# Side-chain recognition on a bacterial glycosyl transferase

The target was a bacterial glycosyl transferase family protein, possibly a single domain of it.

Target sequence: MNIEKKDYLVSIIMPCFNSEKYISEAIESVLKQTYSNFELIIIDDNSTDSTLKIINSFRDNRITIISFDENQGAGVARNKGIEVANGRFIAFLDSDDLWSKNKLEAQIKFMLDNNYHLTYSYYQCFDKKWN

Starting binder: SVKVYVNLIVAPLPNENGTKSAKDIAAMFQKELAKFQKKVQKADEKIRPEGDKEKMMKKIDELAAVFFAKVFEEADKIIKKYE

Folding the sequences together gives this model.
Amino acid sequence: MNIEKKDYLVSIIMPCFNSEKYISEAIESVLKQTYSNFELIIIDDNSTDSTLKIINSFRDNRITIISFDENQGAGVARNKGIEVANGRFIAFLDSDDLWSKNKLEAQIKFMLDNNYHLTYSYYQCFDKKWN
Amino acid sequence: SVKVYVNLIVAPLPNENGTKSAKDIAAMFQKELAKFQKKVQKADEKIRPEGDKEKMMKKIDELAAVFFAKVFEEADKIIKKYE
């Protein structure tokens, strides 16, 4: 039995601040992953909207929630997530971004098959006001 | 405004330092990401009034190339530290 991919815990670090419009879809995109051996570490940077209430409505034991007493910025939030991570792999997902259903499975297989230490990608989004 | 989304996945080294090396690479990445995003924001503020979307896309690609080159260089140093 080939268990290499399933034996690696992935720590997914999600910083958030005032993300009530987006956070539910971002969390759902993680929970729907075909690679299920993960912990989702959500760092709430002292949101003042419904963000924390929405996060707390999820009932999945793979979710860890840490909420700051004051806004400290996304970098501080990400560093806190790194500090508490228990996973062999570390991944980042912003609270207003989405992963495809197969993201983790495909990327972990790719990295293990090729002995890559890190993978990254980027894309940009222009809002309607951008002329 | 324009927002650039950057995704990273860091794999462990196959030794006792694997988790620590992954954490160091992740922390380095977050420092470089903050610098990159600030540069994108400054470029957006300068170029958006001109209305030249192609110029902004080219500027983002230039900034991204420098950012990823730095990330790769620093990650290589961290990997060698823990090998």

All structures and effects described here come from a structural model and are plausible but untested predictions.

## The first helix and the Ile82–Ile90 patch

The first variant was Thr19→Val + Ala22→Leu, at two binder positions that only grazed the target, Thr19 at Gly87 and Arg88, and Ala22 at Arg88 and Ile90. It came out ahead in the prediction and became the baseline, the design on which further swaps were made. Leu22 rested against the target's Ile82, Ile90 and Phe92, while Val19 merely brushed Ile82. Covering this hydrophobic patch probably helped, although neither swap was tested alone.

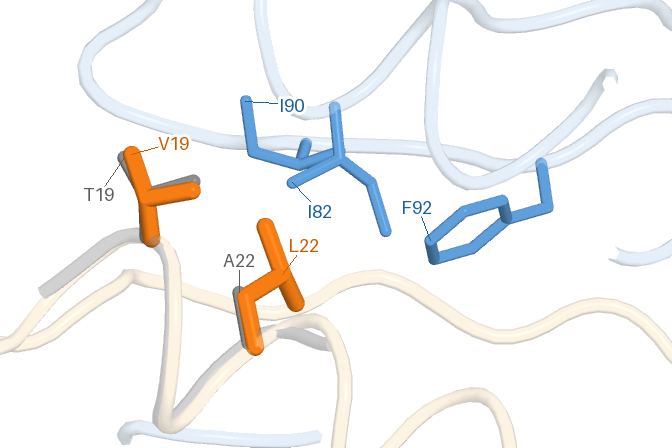
Thr19→Val + Ala22→Leu by the target's Ile82, Ile90 and Phe92, with old side chains gray, new ones orange and target residues blue. Throughout, dashed lines are the polar contacts of just the one model drawn; only those that persist from model to model count as bonds in the text.

Leu22→Trp + Met56→Ile replaced that leucine and a second-helix methionine lying against the target's Phe126 and Trp130. The variant scored far below the baseline. Ile56 kept both aromatic partners, but Trp22 held only Ile90. The indole may have been too bulky for the patch, though the second swap could also have contributed.

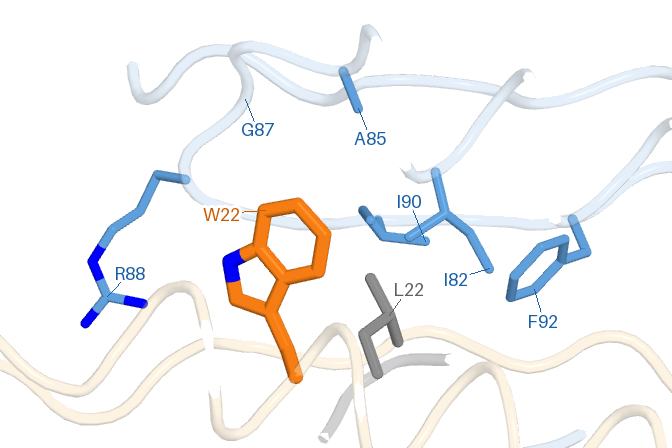
Leu22→Trp near the target's Ile82, Ile90 and Phe92.

## The strand beside Asp97 and Lys103

Asn7→Tyr altered a binder strand residue that hydrogen-bonded to the target's Asp97, lay against Lys103 and paired with the backbone of Ser121. The swap was predicted to impair binding. Tyr7 preserved all of these interactions and added packing on Asp97, Trp99 and Tyr123, so the contacts left the setback unexplained.

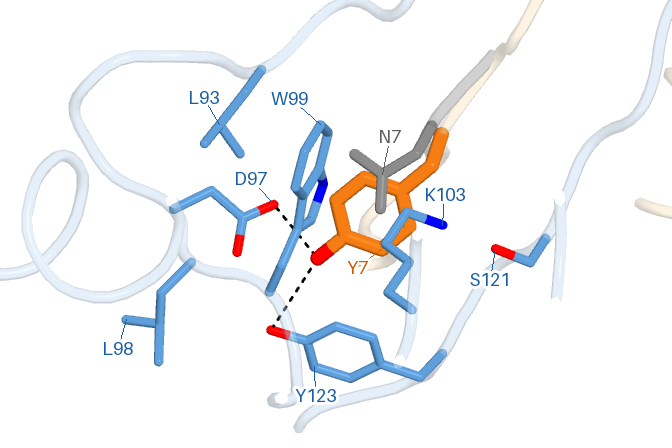
Asn7→Tyr among the target's Asp97, Trp99, Lys103 and Tyr123.

Asn7→Leu put a nonpolar side chain of similar size in the same place. It came out behind in the prediction. Leu7 touched the target's Trp99, Lys103 and Gln107 but could not hydrogen-bond to Asp97. Taken with the tyrosine result, this suggested that the site preferred a side chain both small and polar.

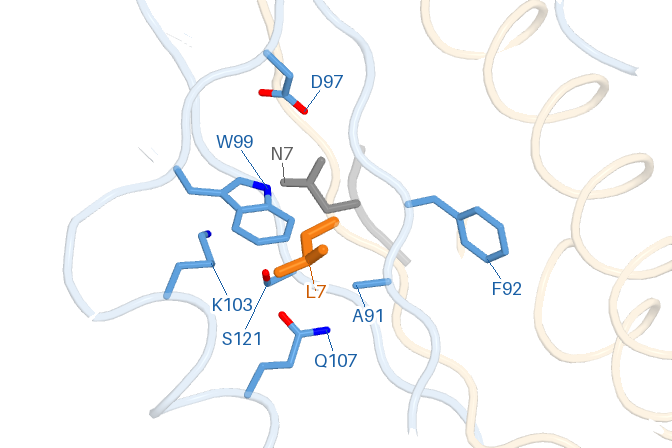
Asn7→Leu near the target's Asp97, Trp99, Lys103 and Gln107.

## The Ile82–Ile90 patch

Leu22→Phe exchanged the binder's contact with the target's Ile82, Ile90 and Phe92 for an aromatic ring. The model placed it far below the baseline. Phe22 reached both isoleucines but not Phe92, and the binder's Val10 and Pro12 also lost packing. Like tryptophan, a flat, rigid ring apparently fitted less well than branched leucine.

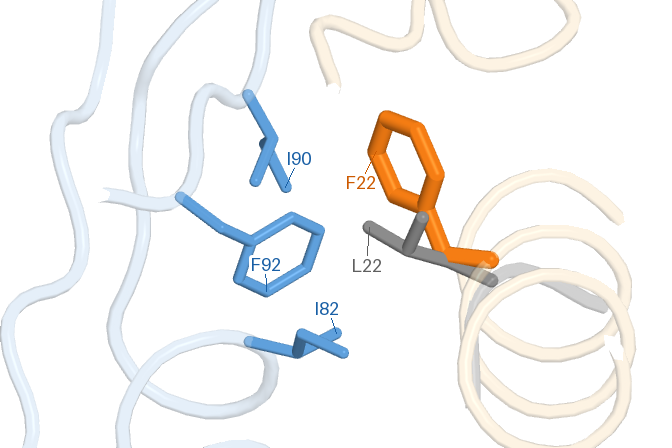
Leu22→Phe by the target's Ile82, Ile90 and Phe92.

## The second helix over Leu118 to Gln124

Phe68→Tyr + Phe72→Trp modified two binder rings, the first lying on the target's Tyr120 and Tyr122, the second on Leu118 and Tyr120. Together they were predicted to impair binding. Tyr68 kept its partners and added a backbone hydrogen bond to Tyr120, whereas Trp72 lost Tyr120. Larger, more polar rings may have suited this surface poorly, but their effects could not be separated.

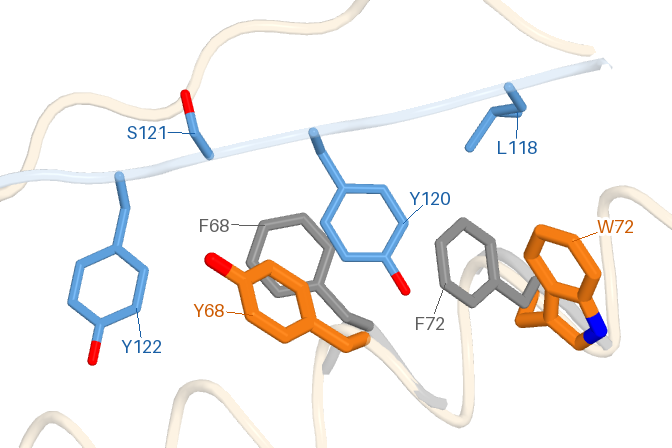
Phe68→Tyr + Phe72→Trp over the target's Leu118, Tyr120 and Tyr122.

Ala75→Gln lengthened a binder residue that only skimmed the target's Leu118. This variant fell far behind in the prediction. Gln75 did press against Leu118, while the binder's Asn7 lost its hydrogen bond to Asp97. Crowding a polar amide against a hydrophobic side chain probably cost more than the new contact returned.

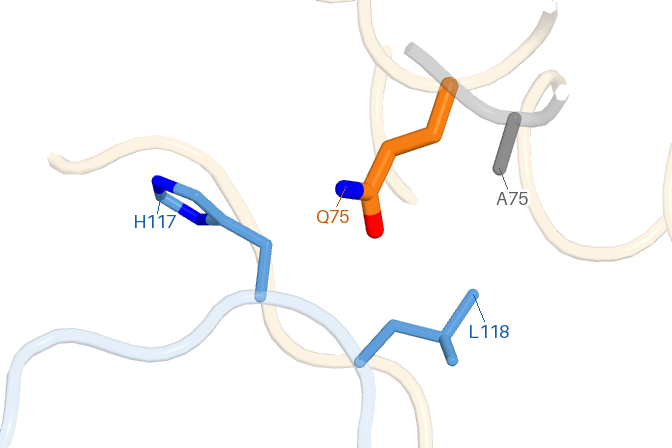
Ala75→Gln beside the target's His117 and Leu118.

Ile60→Thr made the binder's contact with the target's Gln124 smaller and more polar. Predicted binding was essentially unchanged, and the baseline stayed. Thr60 still touched Gln124, which gained hydrogen bonds from the binder's Met57 backbone and Asp61. A polar partner seemed to accept either side chain.

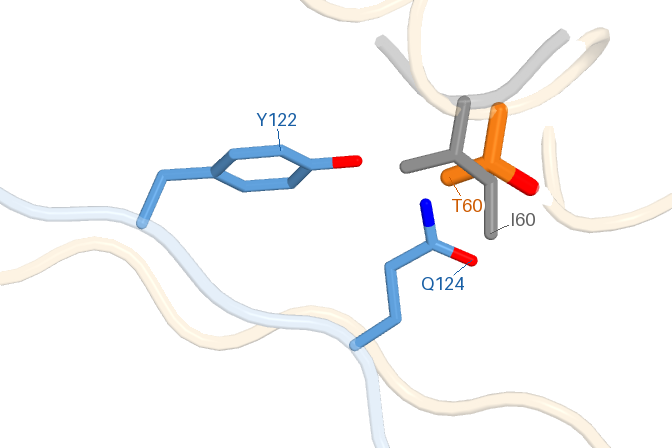
Ile60→Thr near the target's Tyr122 and Gln124.

## The middle of the binder strand

Ile9→Leu + Lys53→Arg made two conservative swaps in the binder, where Ile9 nestled among the target's Phe89, Ala91, Gln107 and Met111, and Lys53 lay on Phe126 and Trp130. The pair scored far below the baseline. Every partner was retained and Leu9 added Ile108, so the contacts offered no explanation. Leucine's lower preference for strands was one possible cause, but arginine was not ruled out.

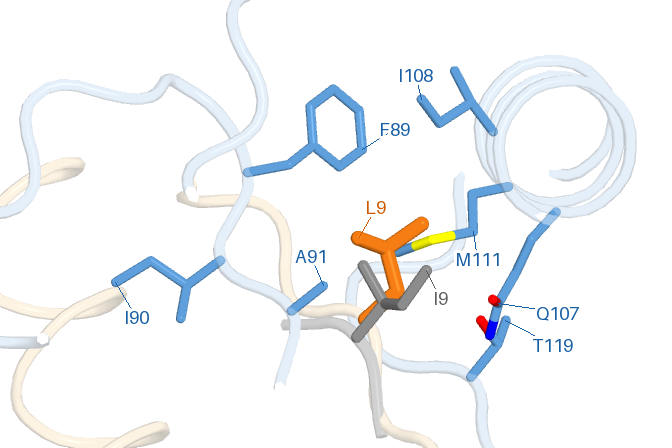
Ile9→Leu among the target's Phe89, Ala91, Gln107, Ile108 and Met111.

Val10→Leu + Phe68→Tyr changed a binder valine that paired with the target's Ile90 backbone and touched Leu118, along with the ring on Tyr120 and Tyr122. A large loss of binding was predicted. Leu10 kept both interactions, but Tyr68 lost Tyr122 and the binder's Pro12 left Ile90. Either the loss of a β-branched strand residue or the added hydroxyl could have been responsible.

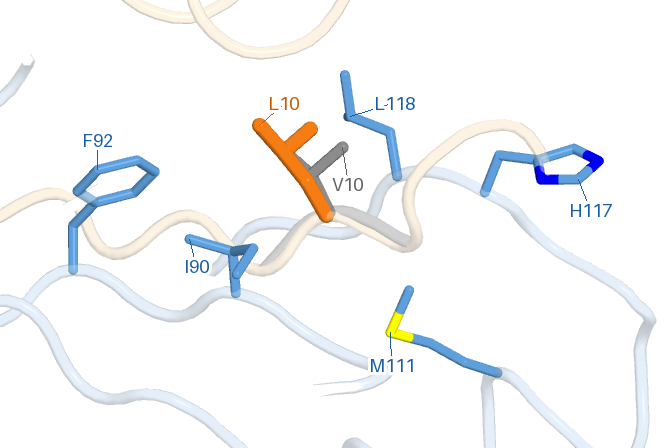
Val10→Leu by the target's Ile90 and Leu118.

In Val6→Thr + Leu8→Pro, the binder's Val6 had only grazed the target's Ser121 and Tyr122, while Leu8 had paired with the Phe92 backbone and packed on Phe92 and Leu118. The variant came out far behind in the prediction. Thr6 formed backbone hydrogen bonds with Ser121, but the binder's Asn7 lost its own, and Pro8 no longer reached Leu118. Proline, which lacks an amide hydrogen and distorts strands, was the likelier culprit.

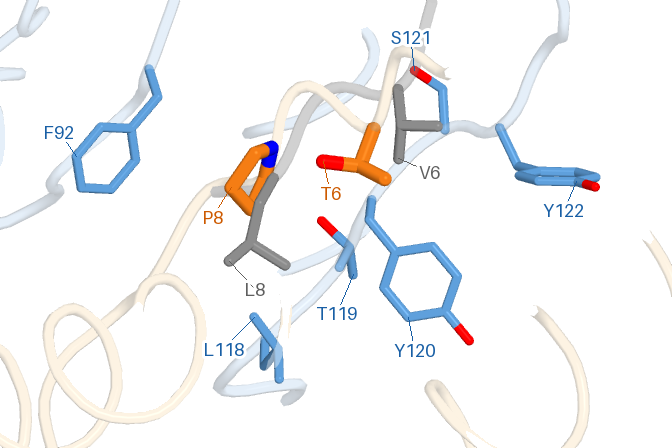
Val6→Thr + Leu8→Pro near the target's Phe92, Leu118, Ser121 and Tyr122.

## The second helix, from its free surface to Phe126 and Trp130

Lys77→Glu reversed the charge of a binder residue with no lasting target contact. It scored level with the baseline and was not kept. Glu77 likewise stayed clear of the target, which probably explained why its charge mattered so little.

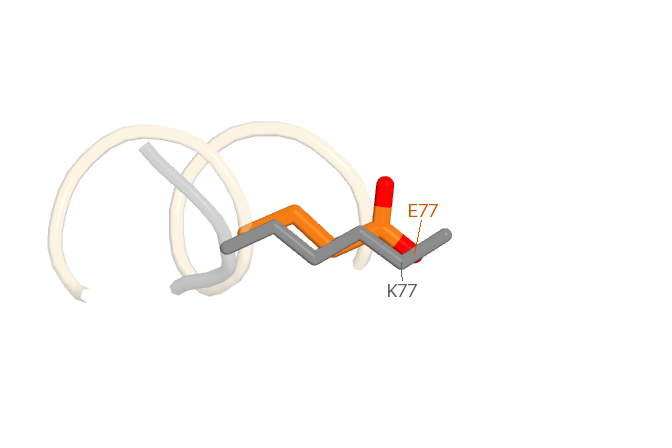
Lys77→Glu, with no target residue close enough to be drawn.

Met56→Phe placed a ring where the binder's methionine met the target's Phe126 and Trp130. It was predicted to impair binding. Phe56 touched the same two residues, so no lost partner accounted for the result. Flexible methionine may simply have conformed to the rings more closely.

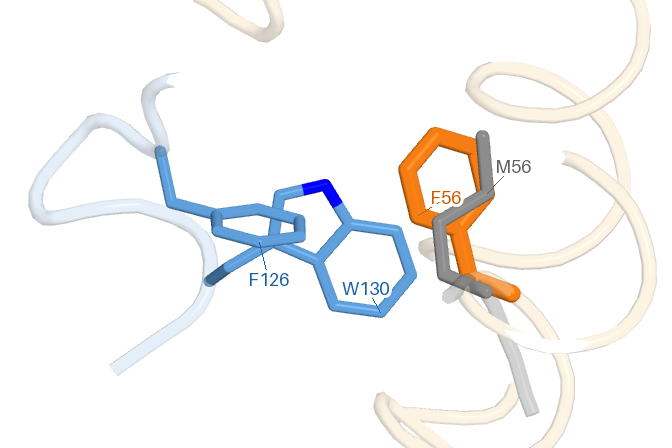
Met56→Phe against the target's Phe126 and Trp130.

## The first helix by Ile90 and Arg78

Leu22→Pro changed the binder residue covering the target's Ile82, Ile90 and Phe92. The variant scored far below the baseline. Pro22 touched only Arg88 and Ile90. Its short ring probably left the patch underfilled and may also have disturbed the helix.

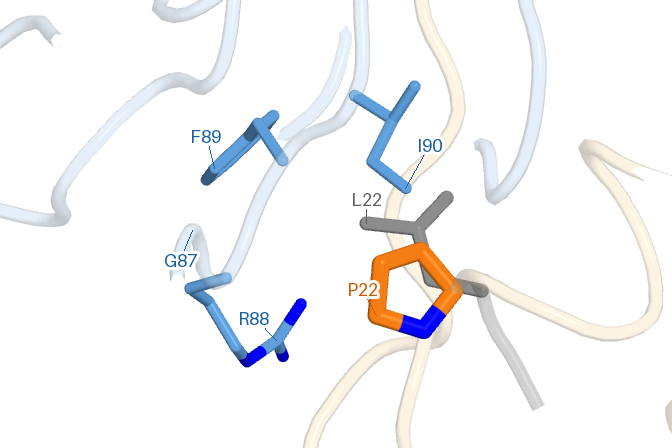
Leu22→Pro near the target's Arg88 and Ile90.

Gln30→Glu introduced a negative charge where the binder leaned on the target's Arg78. The prediction hardly moved, and the swap was dropped. Glu30 made only glancing contact with the arginine, so the opposite charges apparently gained little from each other.

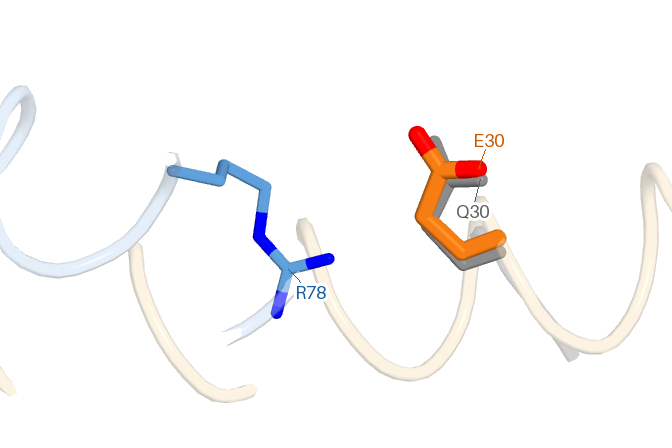
Gln30→Glu beside the target's Arg78.

## The Tyr122–Trp130 segment and Arg78

Met56→Arg put a positive charge at the binder's contact with the target's Phe126 and Trp130. It was predicted to impair binding severely. Arg56 only brushed Phe126 and lost Trp130, and the binder's Ser1 gave up hydrogen bonds to Asp127. Although arginine can stack on aromatic rings, this site appeared to need a side chain that was nonpolar as well as flexible.

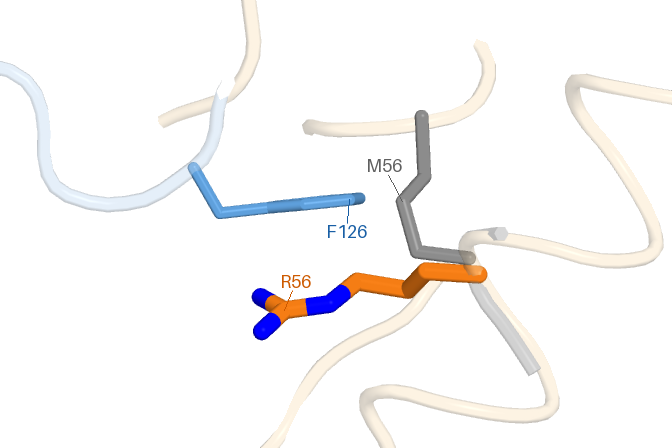
Met56→Arg near the target's Phe126.

Val4→Met + Gln30→Asp altered binder residues resting on the target's Tyr122 and Arg78, respectively. The variant tied approximately with the baseline in the prediction and was not adopted. Met4 extended to Gln124 and Asp30 formed a salt bridge with Arg78, while the binder's Leu8 lost its packing on Phe92. The gains may have been small or offset by that loss.

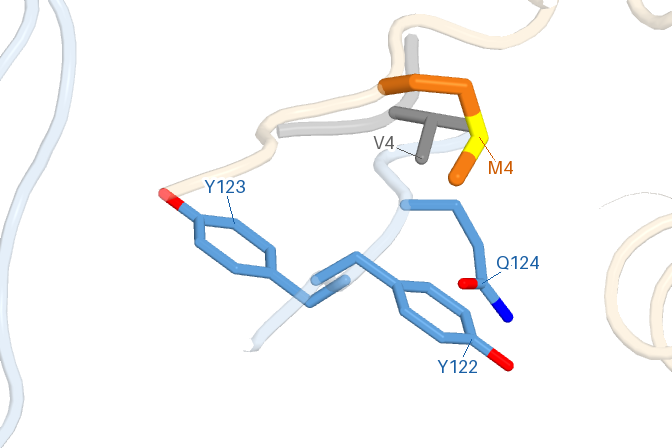
Val4→Met by the target's Tyr122 and Gln124.

## The Ala85–Arg88 loop and the helix before it

Pro12→Arg changed the loop residue just beyond the binder strand, which had touched the target's Ile90. It was predicted to improve binding and became the new baseline. Arg12 hydrogen-bonded to the backbones of the target's Ala85 and Gly87 and made main-chain bonds with Arg88. Its long side chain could reach the loop's carbonyls, and replacing proline freed an amide hydrogen, probably extending the strand pairing.

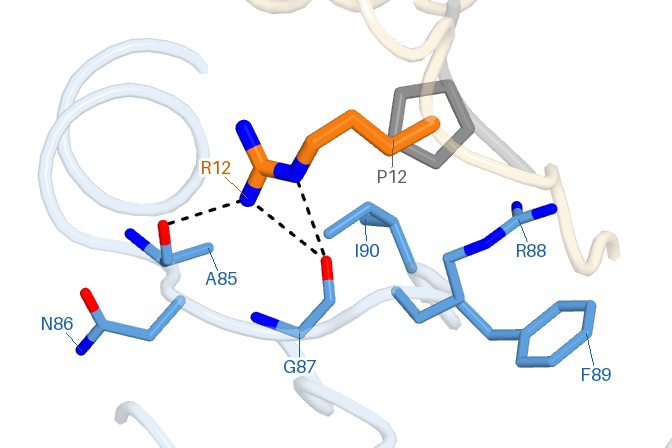
Pro12→Arg along the target's Ala85, Gly87 and Arg88.

Lys23→Tyr + Gly51→Val replaced a binder lysine that lay on the target's Asn79, Ile82 and Glu83, forming a salt bridge with the glutamate, and a loop glycine that grazed Trp130. The variant scored below the new baseline. Tyr23 lost Glu83, Val51 made no lasting contact, and the binder's Asp44, Arg48 and Met56 all parted from Trp130. The missing salt bridge, a stiffer loop, or both could have been at fault.

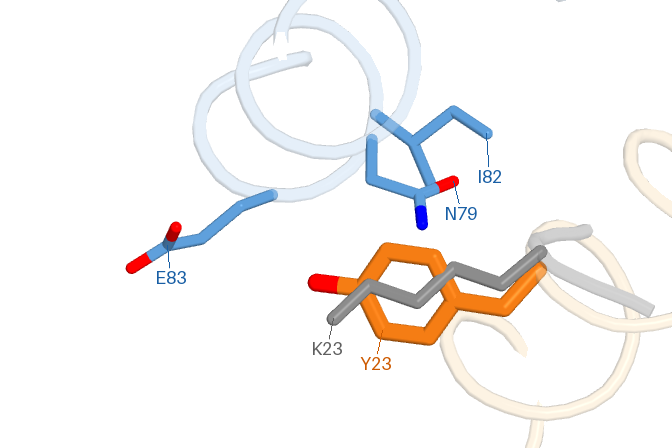
Lys23→Tyr by the target's Asn79, Ile82 and Glu83.

## The complex as a whole

The best design carried Thr19→Val + Ala22→Leu + Pro12→Arg. It came out far ahead of the starting binder in the prediction, with a confidently modelled interface.

Best binder: SVKVYVNLIVARLPNENGVKSLKDIAAMFQKELAKFQKKVQKADEKIRPEGDKEKMMKKIDELAAVFFAKVFEEADKIIKKYE

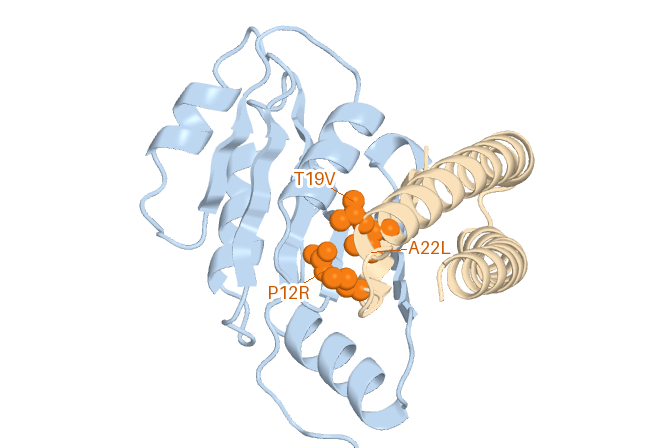
The whole complex, with the target pale blue, the binder pale orange and the changed side chains as orange spheres.

The predictions favored an interface built on the binder's N-terminal strand, paired through its backbone with the target's Ile90 and Phe92 on one side and His117 to Asp127 on the other. Along it they favored small, polar Asn7 beside the target's Asp97 and Lys103, hydrophobic Leu8, Ile9 and Val10, and an arginine at position 12 to bond with the target's loop backbone.

On the binder's helices, they favored a medium-sized aliphatic leucine at 22 against the target's Ile82 and Ile90, a flexible, nonpolar methionine at 56 against Phe126 and Trp130, and a small alanine at 75. Support for keeping the binder's residues 8 to 10, Lys23, Phe68 and Phe72 came only from paired swaps, while positions 30, 60 and 77 tolerated the changes tried.

The predictions argued against proline in the strand or at 22, aromatic rings at 7, 22 or 56, a nonpolar residue at 7, a charge at 56 and glutamine at 75. Extra contacts alone were a poor guide to predicted binding.